The target is a Pseudomonas response regulator, or possibly one domain of it: MREFDAVTGVPLATEPARLKVLIAEDDELLRWIAEEVVEQLGLGVVSFECADEAITYMRANPDEVSMVVTDYIMPGELDGWEFAKQVCRKWPEVPVILTTGSAGESEGNIRFLQKPWQIGELTDLIRSAVAAIQRRQQR

The starting binder is a nanobody: QVQLVESGGGLVQAGGSLRLSCAASGFSDVYAIMAWYRQAPGKEREWVAAILTILGSTKYADSVKGRFTISRDNAKNTVYLQMNSLKPEDTAVYYCYVLDDDDYWGQGTQVTVSA

Structure prediction before any mutation:
Amino acid sequence: MREFDAVTGVPLATEPARLKVLIAEDDELLRWIAEEVVEQLGLGVVSFECADEAITYMRANPDEVSMVVTDYIMPGELDGWEFAKQVCRKWPEVPVILTTGSAGESEGNIRFLQKPWQIGELTDLIRSAVAAIQRRQQR
Amino acid sequence: QVQLVESGGGLVQAGGSLRLSCAASGFSDVYAIMAWYRQAPGKEREWVAAILTILGSTKYADSVKGRFTISRDNAKNTVYLQMNSLKPEDTAVYYCYVLDDDDYWGQGTQVTVSA
Repeated sequence: MREFDAVTGVPLATEPARLKVLIAEDDELLRWIAEEVVEQLGLGVVSFECADEAITYMRANPDEVSMVVTDYIMPGELDGWEFAKQVCRKWPEVPVILTTGSAGESEGNIRFLQKPWQIGELTDLIRSAVAAIQRRQQR
Repeated sequence: QVQLVESGGGLVQAGGSLRLSCAASGFSDVYAIMAWYRQAPGKEREWVAAILTILGSTKYADSVKGRFTISRDNAKNTVYLQMNSLKPEDTAVYYCYVLDDDDYWGQGTQVTVSA
């Protein structure tokens, strides 16, 4: 977003870009399913096969990602839990949905989704996060 | 219980067509994902095509795009794989797959494409 009002210096932070969901998931089918859920909700999507690439993208594009959906276990140096914690620390306004094979409780800005998850469960979590983000932006 | 019954495999010459069927029962189709995988001799099982039952969306592996079509019978829990322009590289055991509360696999059906 190179759009600043050069006269006033006010950034155009409310601008029209759709909310963008970052997906980190190494399983091609699960990654595609998550992309479809995101797109059916009218949201932008970017996806990666590992957390290392996902965090690199977020560092290079610090204002583009509105929420994260990540698998817990993925190949690479970062696992999904470490990735989620870095997101919460560096981008505290960005909610994280963490998918895991173990039962877990939501903790801070990280919400757990137990596998096997259904499309409806993921949809409901994303929709809830979008509503919260949109309320903040309209204030 | 989930049961998957595959049919339609066989021997076909390159350039030919086959239609695989998978009759699935014992799961809720509201949130199910139905797919085909294949495994060639000496290779790992690979995903071929999938359909999301509630959304109707389909996805294909790059190796089969434009040649294969996955579809579903709305009245029956049956998924099909129409395979056109078959190549010897498509020779494999094809497995029906359903993801619901767990993942389930069919017995497999052999597809053999001769030059």

The site combines a helical stretch of the target, from Glu28 to Gln40, with the region from Pro116 to Thr123. At the start, the nanobody's CDR2 loop lies against target Trp32, Ile33, Glu36, Gln40 and Ile119, with CDR1 and framework Trp47 alongside. Numbering is sequential along each chain, not by an antibody scheme.

All structures and binding outcomes here come from computation, and none has been measured. Each variant is compared with the baseline, the best design up to that point.

## D101Y

Is D101Y predicted to bind better or worse than the baseline? Neither, it's about the same. In CDR3, Asp101 only grazes target Pro116, while tyrosine rests against Gln118. The new contact brings no clear gain, and the baseline stays.

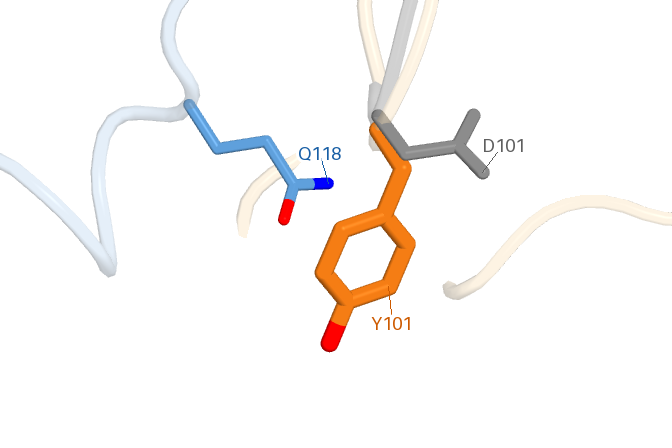
D101Y near target Gln118, with the old side chain in gray, the new in orange and target residues in blue. These views use one predicted model apiece and draw its polar contacts as dashes; a bond that most other predictions lack is treated as absent in the text.

## D100H

Is predicted binding preserved with D100H? Yes, essentially. CDR3's Asp100 skims target Pro116 and Gln118, and histidine skims only Gln118. Neither engages much, so the baseline stands.

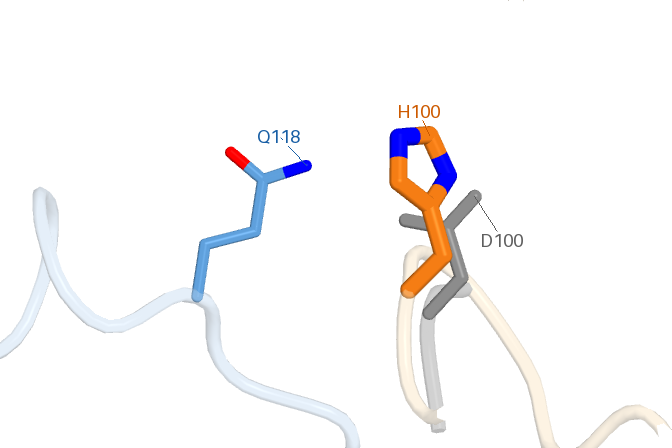
D100H beside target Gln118.

## L55V/K59S/Y97F/L99Y

What's the modelled verdict on L55V/K59S/Y97F/L99Y? Unfavorable: weaker binding, so the set is dropped. In the baseline, CDR2's Leu55 and Lys59 lean on target Gln40 and Trp32, while CDR3's Tyr97 and Leu99 brush Leu29 and Leu30. The variant has no reliable pose. Shortening two contacting side chains may hurt, but no single mutation can be blamed.

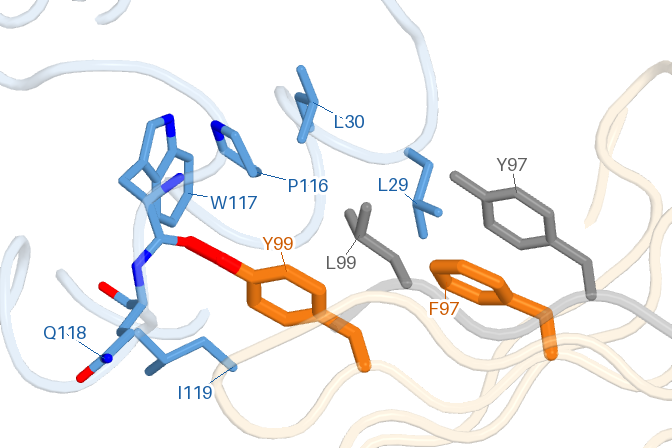
L99Y and Y97F with target Leu29, Leu30 and Pro116 through Ile119.

## K59M/D101M

Should K59M/D101M bind better or worse? Worse; predicted binding drops, and the baseline stays. The pair replaces Lys59, which lies against target Trp32, and the loosely engaged Asp101. Both lose their charge, but without a trustworthy pose the cause is unclear.

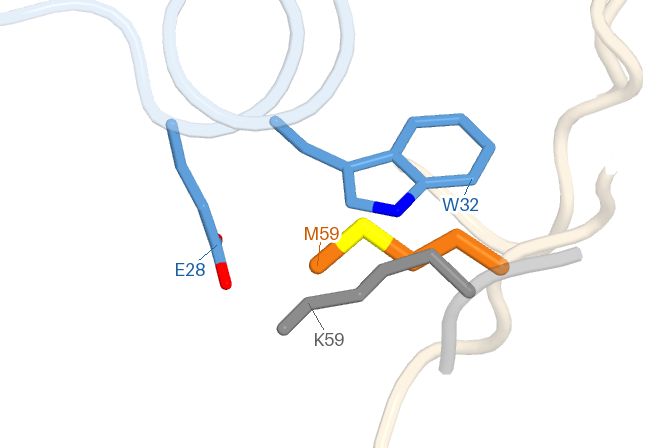
K59M with target Glu28 and Trp32.

## D102M

Does D102M preserve computed binding? Yes, with little change, and it is not adopted. Either side chain at this CDR3 position just brushes target Pro116. Elsewhere, binder Tyr37 gains a contact with target Leu29, while binder Tyr31 loses one with Ile119.

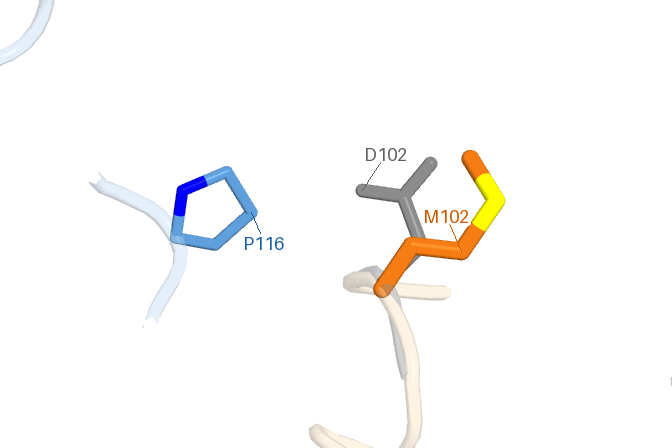
D102M near target Pro116.

## L52F/K59I

What's the predicted verdict on L52F/K59I? Indifferent: no real change, so the baseline holds. Phe52 keeps leucine's contacts with target Glu36 and Ile119 but trades Trp32 and Ile33 for Gln40. Ile59 still meets Trp32, though binder Ser57 no longer does. At least in this pairing, position 59 can do without a charge.

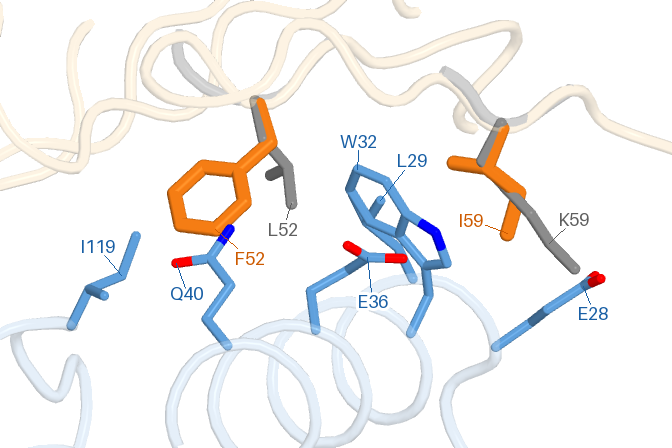
L52F and K59I among target Glu28, Leu29, Trp32, Glu36, Gln40 and Ile119.

## S57F/K59S

Is S57F/K59S expected to bind better or worse? Far worse, and it is discarded. Ser57 hydrogen-bonds to target Glu36, and both it and Lys59 lie against Trp32. Phenylalanine cannot make that bond and may crowd the helix, while serine offers Trp32 less surface than lysine. With two mutations and no dependable pose, these remain inferences.

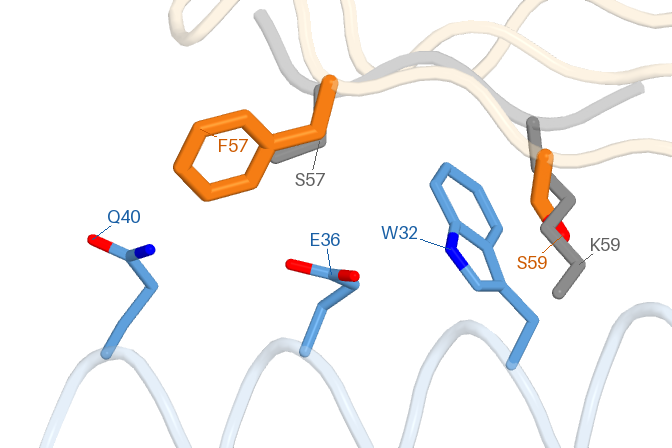
S57F and K59S with target Trp32, Glu36 and Gln40.

## L55Y

Is predicted binding preserved with L55Y? Preserved and greatly improved, making this the new baseline. Leu55 contacts only target Gln40, whereas tyrosine reaches Ile119 as well. Its long, flat ring probably buries more surface by spanning the two parts of the site.

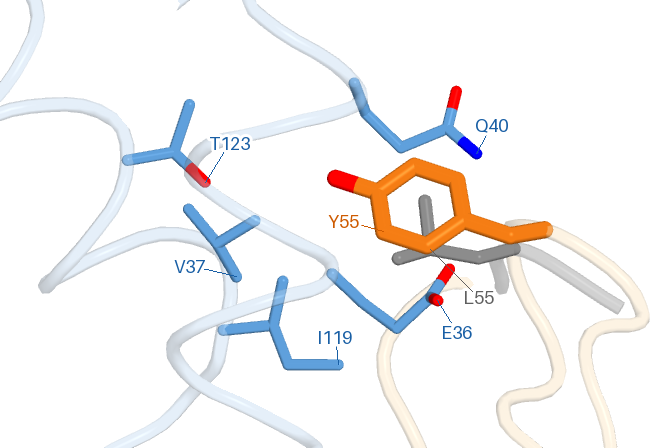
L55Y with target Glu36, Val37, Gln40, Ile119 and Thr123.

## L99F/D101N/D102G/D103S

What's the computed verdict on L99F/D101N/D102G/D103S? No real change, so the L55Y baseline remains. Phe99 settles against target Pro116, which leucine only grazes, and binder Tyr55 adds Glu36. Positions 101 and 102 still touch lightly, and 103 makes no lasting contact. Removing three negative charges apparently matters little in this combination.

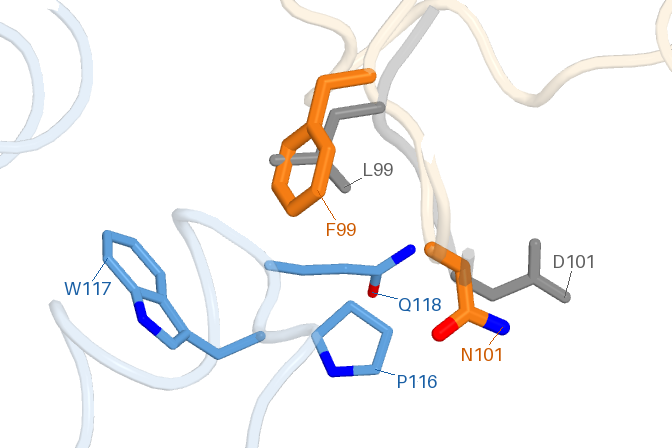
D101N and L99F near target Pro116, Trp117 and Gln118.

## I33M

Is I33M predicted to bind better or worse? Better, and it joins the baseline. In CDR1, the binder's Ile33 contacts target Ile33 and Ile119, while methionine keeps Ile33 and exchanges Ile119 for Leu29. Its flexible, unbranched chain may fit the hydrophobic helix face better.

Nearby contacts shift too. Binder Ala50, Tyr55 and Lys59 gain target Trp32, Glu36 and Glu28 respectively, while Leu52 loses Ile119 and Ser57 loses Trp32.

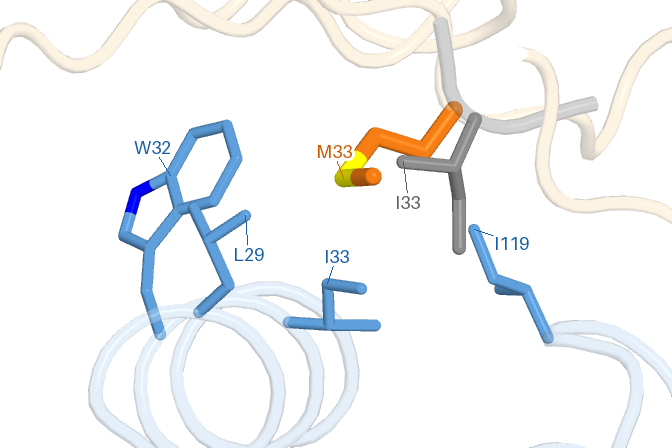
I33M with target Leu29, Trp32, Ile33 and Ile119.

## Y55H

Does modelled binding hold up with Y55H? No, it's reduced, and tyrosine stays. Both rings contact target Glu36 and Gln40, so the local contacts don't explain the drop, though smaller, more polar histidine may cover them less well. Binder Asp100 also loses a hydrogen bond to target Gln118.

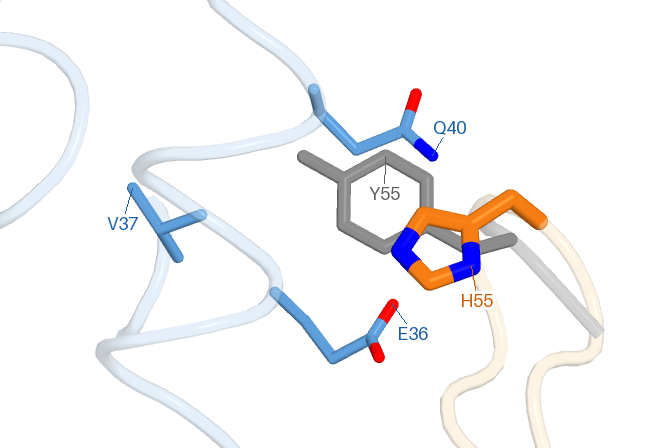
Y55H with target Glu36, Val37 and Gln40.

## V30I/T53P/D101Y/D103E

What's the predicted verdict on V30I/T53P/D101Y/D103E? Favorable: stronger binding, and all four are carried forward. Tyr101 keeps aspartate's current contact with target Gln118 and adds Glu121. Positions 30, 53 and 103 make no lasting contact before or after, though proline could stiffen CDR2. Binder Tyr31, Leu52 and Tyr55 gain target Gln118, Ile33 and Val37 respectively. D101Y alone was neutral on an earlier baseline, so the credit stays with the group.

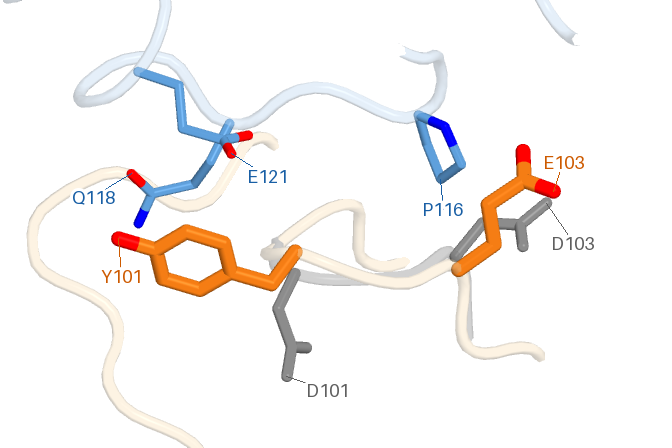
D101Y and D103E with target Pro116, Gln118 and Glu121.

## D100H on the current baseline

Should D100H now bind better or worse? Neither; the prediction is about the same, and Asp100 stays. Aspartate here hydrogen-bonds to target Gln118, which histidine merely brushes. The bond seems dispensable, making its loss a doubtful explanation for the Y55H result.

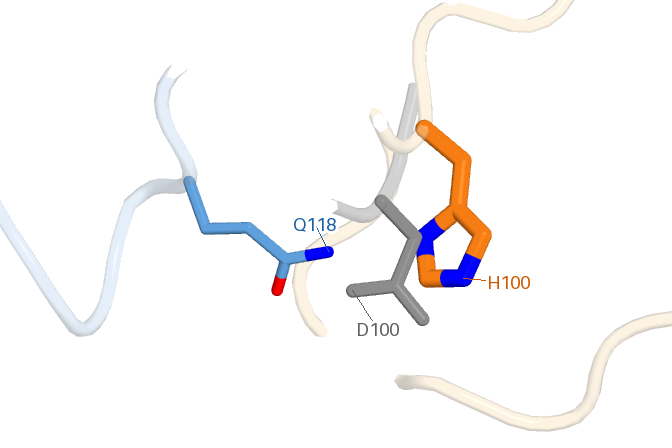
D100H next to target Gln118.

## Y31F

Is computed binding preserved with Y31F? Yes, essentially, and the baseline is unchanged. CDR1's Tyr31 lies against target Gln118, Ile119 and Gly120, and phenylalanine keeps the first two. The hydroxyl appears to add little.

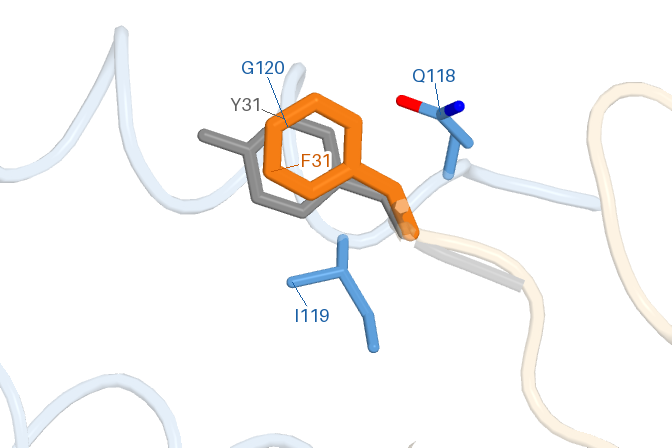
Y31F with target Gln118, Ile119 and Gly120.

## A32T/D102A

What's the modelled verdict on A32T/D102A? Favorable: stronger binding, and both are kept. CDR1's Ala32 has no lasting contact, but threonine nestles against target Ile33 and Ile119 and hydrogen-bonds to the Ile119 backbone. Its methyl and hydroxyl suit a hydrophobic spot with a polar backbone group nearby. Position 102 still only skims Pro116, so A32T is the likelier cause, though it is never tried alone. Binder Ile54 also gains Ile119, while Tyr31 loses Gln118, Ile119 and Gly120.

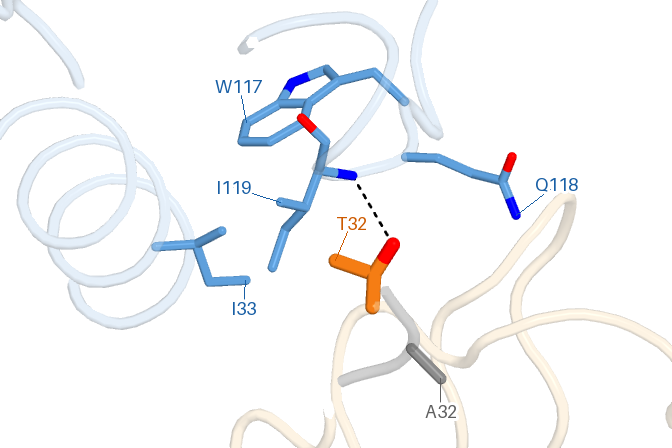
A32T with target Ile33, Trp117, Gln118 and Ile119.

## What the predictions favor

The best design carries V30I/A32T/I33M/T53P/L55Y/D101Y/D102A/D103E. It has a confidently modelled interface and is predicted to bind far better than the start.

Its sequence is: QVQLVESGGGLVQAGGSLRLSCAASGFSDIYTMMAWYRQAPGKEREWVAAILPIYGSTKYADSVKGRFTISRDNAKNTVYLQMNSLKPEDTAVYYCYVLDYAEYWGQGTQVTVSA

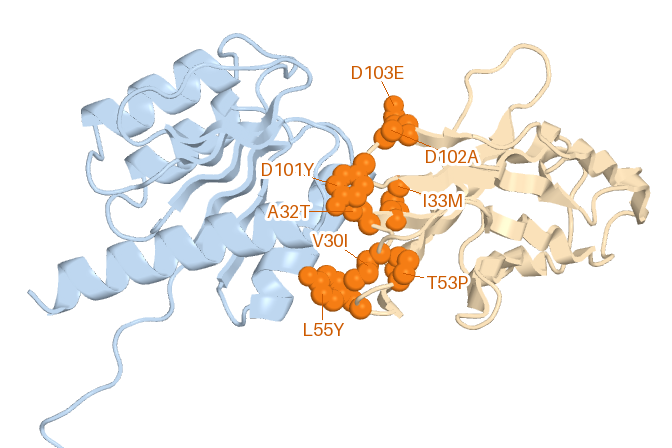
The final complex, with the target in pale blue, the binder in pale orange and side chains that differ from the start as orange spheres.

The predictions favor covering the target's hydrophobic Leu29, Trp32, Ile33 and Ile119, mainly with CDR1 and CDR2. The clearest preferences are at binder position 55, where tyrosine spans target Glu36, Val37, Gln40 and Ile119 and outperforms leucine and histidine, and at 33, where flexible methionine outperforms isoleucine. A small hydrogen-bonding threonine at 32 also looks useful, on less direct evidence.

Around these, binder Trp47, Ala50, Leu52, Ile54 and Lys59 supply packing, while Trp47 and Ser57 hydrogen-bond to target Glu28 and Glu36. CDR3 positions 100 to 103 tolerate varied side chains, and single mutations there bring no clear predicted gain.

The predictions argue against a smaller, more polar ring at 55. They also urge caution about putting bulk at 57 or shortening 59 to serine, although those mutations fare poorly only in combinations and are never tested separately.